Mutating a minibinder against an algal cytochrome b5 domain protein

The target is a cytochrome b5 heme-binding domain-containing protein from core chlorophytes.

Target sequence: MSLELTLDQLKAFDGSKPEGTIYISVKGVIYDVTSGSDFYGPGSGYHIFAGKEASRALALMSLKQEDCTGNLEGLTEAQLETLASWEAKFALKYQVVGRLLQVDAEGRAVWDYSSAAC

Starting minibinder sequence: MKYYDLVKKGKTVEEKKKVIAKFTIKEFLQFGKESVEAAKNDPELKEQAMAPSLMAGMFSDMSEEEFKKNAVVKQAILILAEVVKKLQNQ

Structure prediction before any mutation:
Amino acid sequence: MSLELTLDQLKAFDGSKPEGTIYISVKGVIYDVTSGSDFYGPGSGYHIFAGKEASRALALMSLKQEDCTGNLEGLTEAQLETLASWEAKFALKYQVVGRLLQVDAEGRAVWDYSSAAC
Amino acid sequence: MKYYDLVKKGKTVEEKKKVIAKFTIKEFLQFGKESVEAAKNDPELKEQAMAPSLMAGMFSDMSEEEFKKNAVVKQAILILAEVVKKLQNQ
């Protein structure tokens, strides 16, 4: 069974709850990265990604909060290949738990992952 | 700054990238630390050195051959080469 979470629901899985559960979304796929809490937990170097859609930040090699979005507009081919390497690492190392529900107020998708290098 | 000084000898970004690409994983990680130290008085360049060093470091469990081919590592090499060039222009 697979979860569907909005961005707001995803934010709760940042390691702050008693269970310490940490989720990260990459291209709309939600990974359980709790076993990686040394990287993503509170106070850790990559905590900025905890409970976030991290695709743009990973493609840009950025640790800035404003880059934690699913917006892939303007990325170079090299940056999209970088994102693909991150996708492969997450898929190899962590369990998929669901999909990000990314819709506007009218229920329409707000990011287009179909144009990214797959 | 052993590895940083080697990279400084490359005149262009492309020459610097070639030097960095020949480092072993351990040498690359040390070069990353040296680059952050070299940029310590420029907060923007310090961040530009730190992010790629940390992110490429997440792939340090790969073999040397796989590390060299990894797209995250390749982009980190480019960013770090550009940081070294910018620091030399100061």

All structures and outcomes here are computed predictions of the binding interface, not measurements.

Is the E47H + F59D variant a better binder than the starting design? No, it is predicted to be poorer. Binder F59 rests against target S85, W86 and K89, whereas aspartate only grazes K89. Losing the aromatic ring probably costs more than H47 gains by reaching target L63.

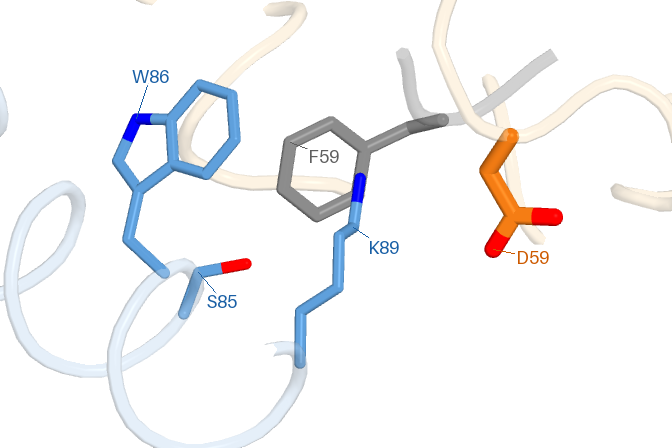
F59D near target S85, W86 and K89, with the old side chain gray, the new one orange and target residues blue. Here and below, any dashes link polar atoms that lie close in one sampled model; the text counts only contacts that most of the models share.

What does V72E + Q75Y do to affinity? It sharply reduces predicted affinity, leaving no reliable bound arrangement. Binder V72 normally sits against target M61, T82 and W86, while Q75 hydrogen-bonds to target T82 and the A59 backbone. A charge in valine's greasy surroundings is a plausible cause, though the mutations are not tested separately.

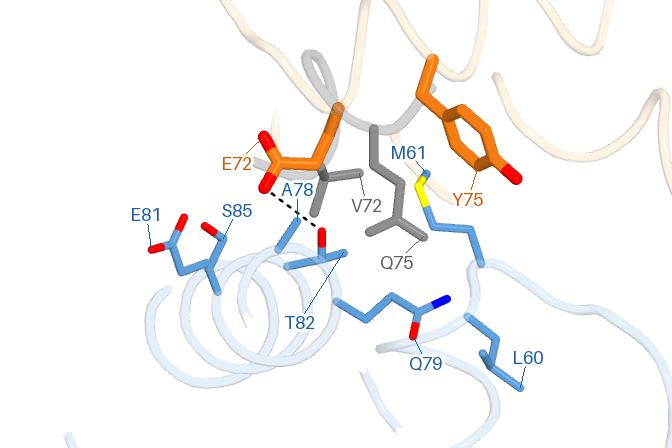
V72E + Q75Y near target M61, Q79 and T82.

With P52I + A71T, is binding tightened or loosened? Loosened, the prediction says. Binder I52 leans on target M61, which proline only brushes. T71 keeps alanine's contact with target E81 and adds hydrogen bonds to S85 and the E81 and T82 backbone. These apparent gains do not explain the decline.

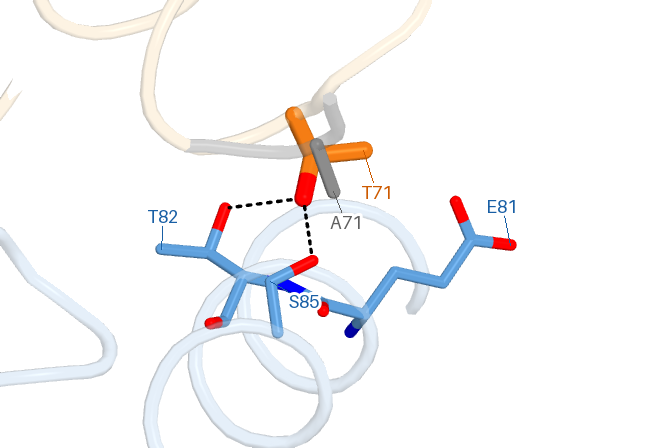
A71T beside target E81, T82 and S85.

Does M58Y + Q75F make a better binder? No, a far poorer one is predicted, with no dependable placement on the target. Binder M58 normally lies among target F39, Y40, Y46 and W86, where a rigid tyrosine may not fit. Phenylalanine also cannot make Q75's side-chain hydrogen bonds, so either mutation could be responsible.

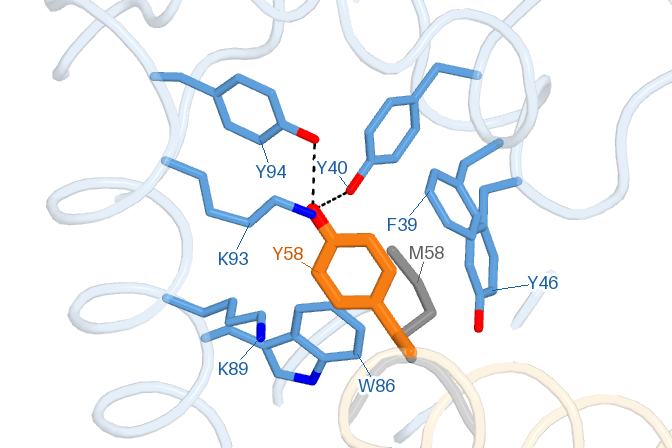
M58Y among target F39, Y40, Y46 and W86.

How does M55Y + F59Q affect affinity? Predicted affinity falls steeply, and the complex becomes uncertain. Binder M55 normally nestles among target Y46, F49, M61, L63 and W86. Tyrosine may crowd that pocket, while glutamine removes the neighboring F59 ring from target W86.

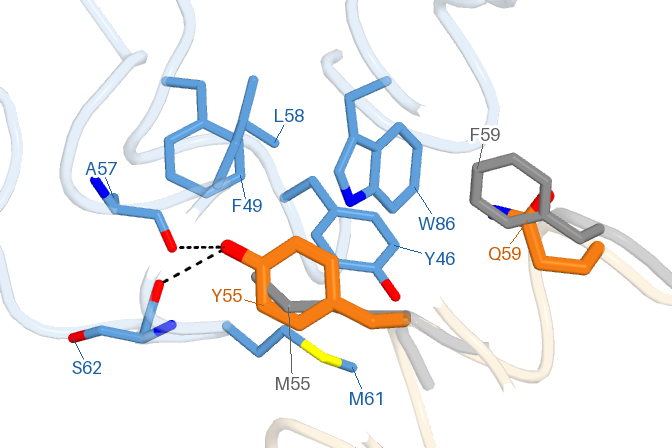
M55Y + F59Q near target Y46, F49, M61 and W86.

Does P52M + A71H tighten or loosen binding? Seemingly neither, in the model. Binder M52 meets target M61 more fully than proline, and H71 adds a hydrogen bond to target E81. However, binder V72 loses its packing and Q75 its hydrogen bond at target T82, and I79 leaves target M61. The changes may cancel, and the starting design remains the running best.

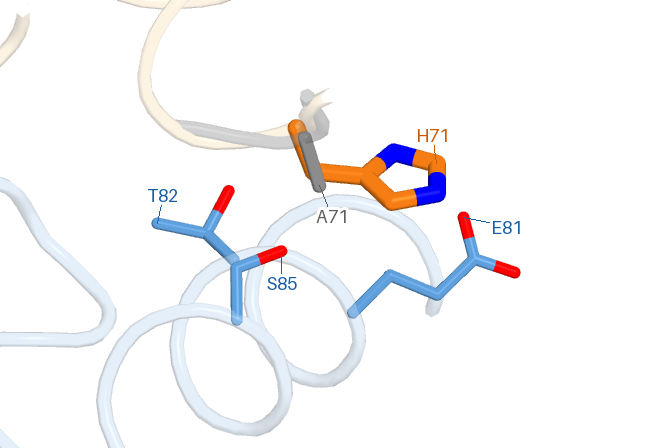
A71H beside target E81, T82 and S85.

Is F59W + V72R an improvement on the running best? No, it is predicted to bind far worse, and no trustworthy complex emerges. Both original binder residues touch target W86. Enlarging both, and giving one a charge, probably disrupts the fit around that ring.

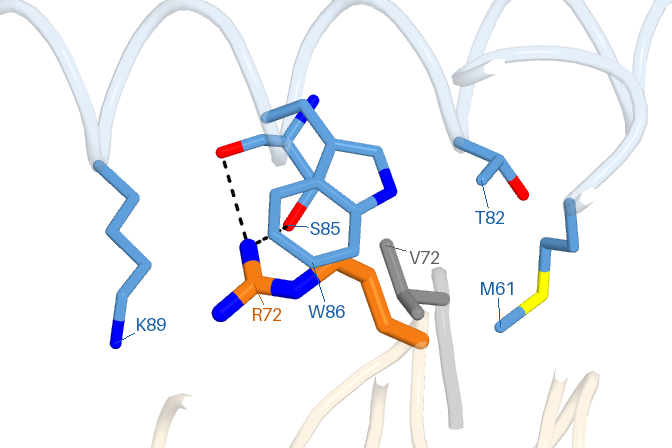
V72R near target M61, T82 and W86.

What happens to affinity with M58E + K74R? Computed affinity stays about level. Binder E58 keeps contact with target W86 but trades methionine's packing against F39, Y40 and Y46 for a salt bridge to K93. R74 pairs with target E81, where lysine had no steady partner. The charge pairs may offset the lost packing, but neither mutation is kept.

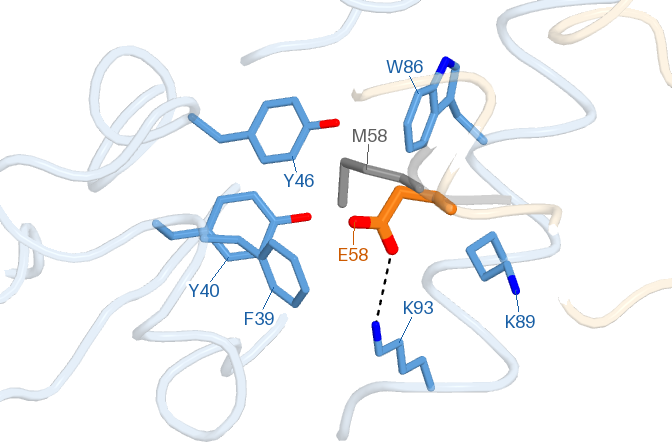
M58E near target F39, Y46, W86 and K93.

With A71S + V72L, is binding tighter or looser? Much looser, by prediction, with no convincing docked structure. Binder A71 ordinarily touches target E81, and V72 fits against target M61, T82 and W86. Leucine is still hydrophobic, so size or shape may matter at position 72, although serine could share the blame.

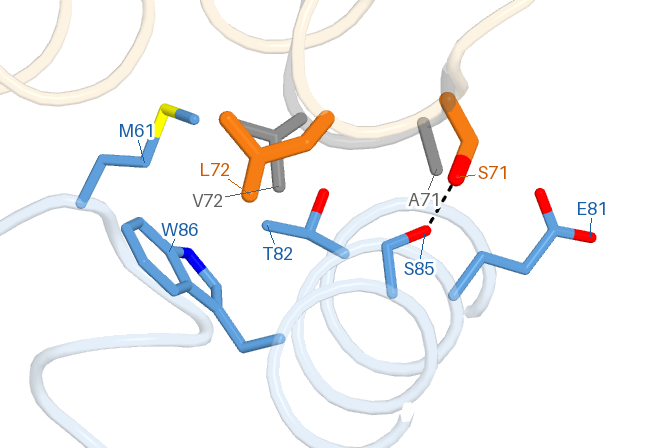
A71S + V72L near target M61, E81, T82 and W86.

Does A71M + A76S + Q88E bind better than the running best? No, it is expected to bind worse. Binder M71 touches target E81 as alanine does, S76 still only skims target M61, and position 88 has no steady partner either way. Binder V72 loses contact with target T82, which may contribute.

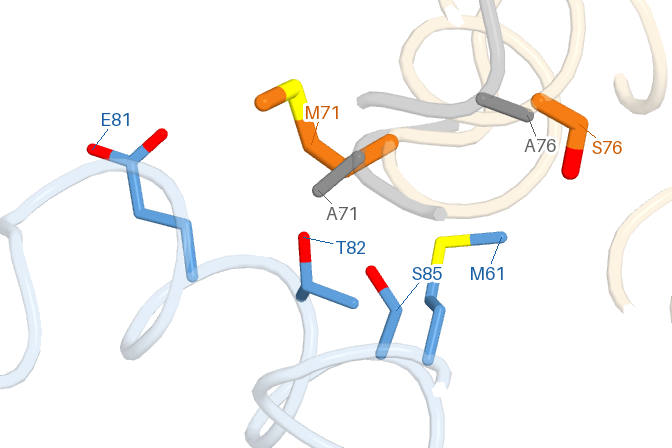
A71M + A76S near target M61, E81 and T82.

What does M55L + N70H do to affinity? It leaves predicted affinity about the same, and is not kept. Binder L55 touches the same pocket residues as methionine, suggesting that leucine is a fair substitute. H70, in a binder loop, brushes target S85 just as asparagine does.

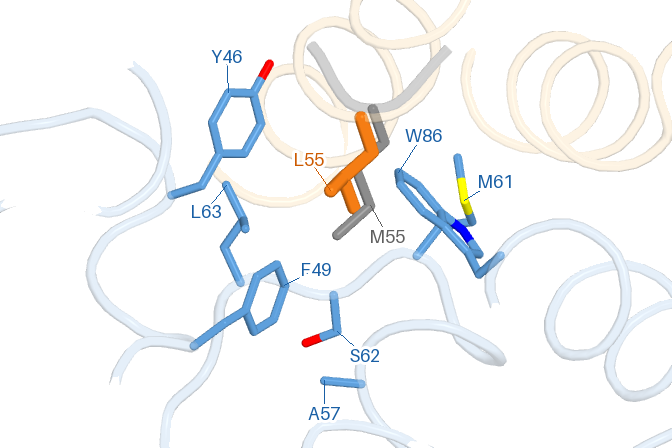
M55L among target Y46, F49, M61, L63 and W86.

Is binding tightened or loosened by P52A + D61N? Tightened, according to the prediction, making this the running best. Binder A52 grazes target M61 as proline does, and N61 gives up a faint contact with target K89. The gains lie elsewhere: binder E44 forms a salt bridge with target K64, and M58 settles against target K89. Removing a helical proline might help, but other replacements at 52 brought no gain in their pairings, so the cause is unclear.

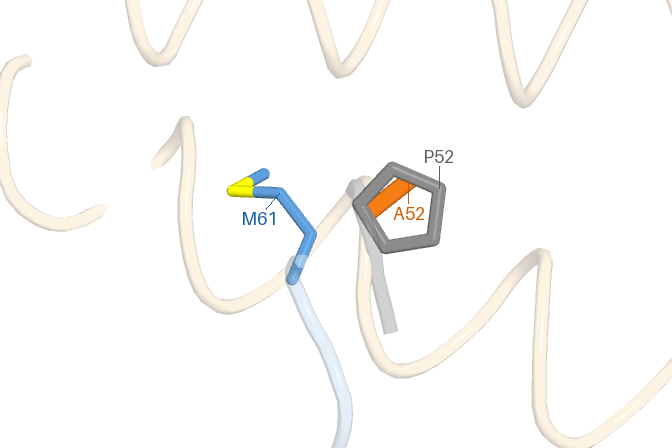
P52A beside target M61.

Does adding M62Y + I79L give a better binder? No, the modelled binding is poorer. Binder loop position 62 has no steady target contact before or after, and L79 touches target M61 as isoleucine does. The salt bridge from binder E44 to target K64 disappears, a possible indirect cost.

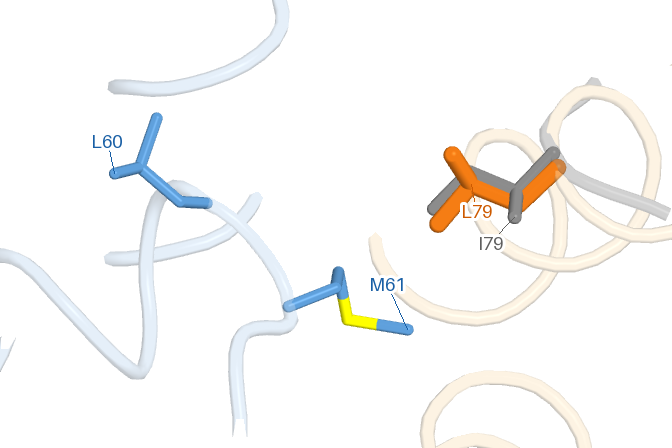
I79L near target L60 and M61.

How does E47Q + M55S + M58V change affinity? It raises predicted affinity, and all three mutations are carried forward. Binder position 47 shifts from target K64 to L63, hydrogen-bonding to its backbone. S55 gives up much of methionine's pocket packing but hydrogen-bonds to target Y46, while the shorter V58 still reaches target F39, Y46, W86 and K89. Binder A51 and A76 now meet target M61, and L54 meets target G45, suggesting that smaller side chains let the helices settle closer.

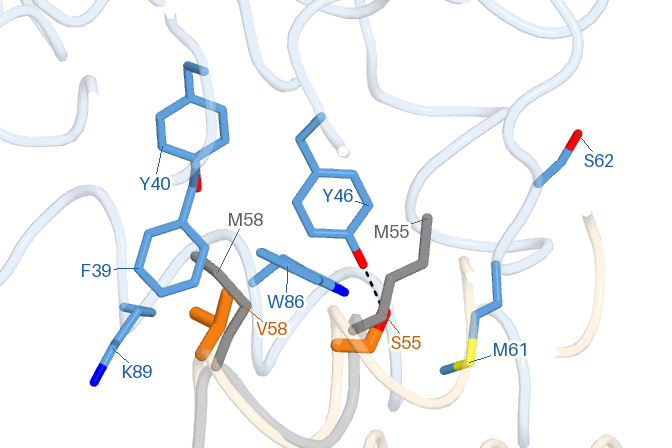
M55S + M58V near target F39, Y46, M61 and W86.

With N61D + Q75Y, does binding tighten or loosen? It tightens in the model, giving a new running best. The restored binder D61 forms a salt bridge with target K89, where asparagine had no steady contact. Y75 trades glutamine's hydrogen bonds to target A59 and T82 for one to Q79, still leaning on M61. This hints that V72E drove the earlier failure involving Q75Y, although the surrounding binder has also changed.

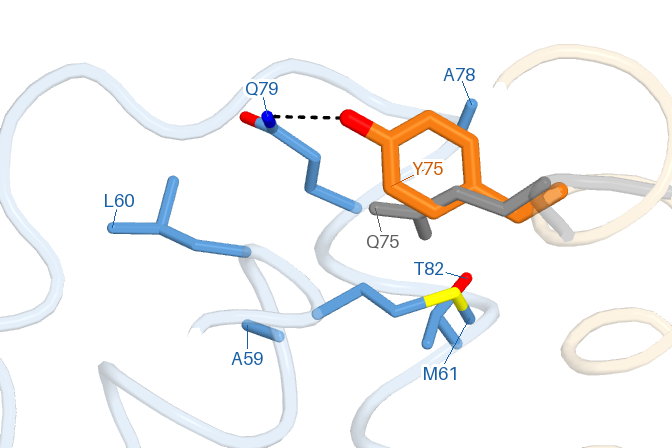
Q75Y near target A59, M61, Q79 and T82.

Is S55T + F59L a better binder than the running best? No, it is predicted to be far poorer. Binder T55 keeps serine's hydrogen bonds to target Y46 and also touches W86. L59 retains target K89 but loses S85 and W86, making the missing phenylalanine the likelier cause.

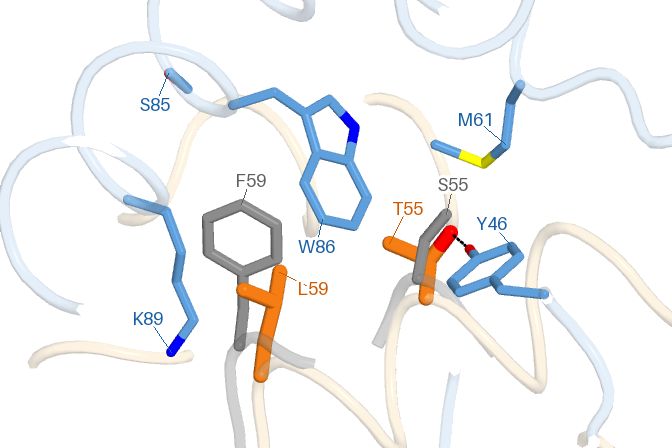
S55T + F59L near target Y46, S85, W86 and K89.

The best design overall carries E47Q + P52A + M55S + M58V + Q75Y, with position 61 back at aspartate. It is predicted to bind far better than the start, through a confidently modelled interface.

Final sequence: MKYYDLVKKGKTVEEKKKVIAKFTIKEFLQFGKESVEAAKNDPELKQQAMAASLSAGVFSDMSEEEFKKNAVVKYAILILAEVVKKLQNQ

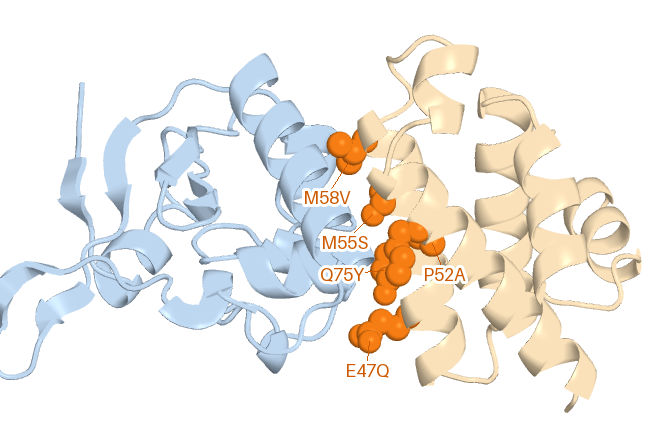
The final complex, with the target pale blue, the binder pale orange and side chains that differ from the start as orange spheres.

The predictions favor a binder whose two contacting helices cover target Y46, M61, L63 and W86. At the center, they favor phenylalanine at binder position 59 and valine at 72, both against target W86. Every variant replacing either fares worse, though always alongside another mutation. Compact residues suit binder positions 55 and 58, with serine hydrogen-bonding to target Y46 and valine meeting the aromatic cluster, and the best design has alanine at 51, 52, 71 and 76.

Around the rim, the favored design supplies polar partners: binder E44 for target K64, Q47 for the target L63 backbone, D61 for target K89 and Y75 for target Q79. The predictions argue against charged or larger residues at binder position 72, tyrosine at 55 or 58, and assuming that extra hydrogen bonds near 71 will improve the design.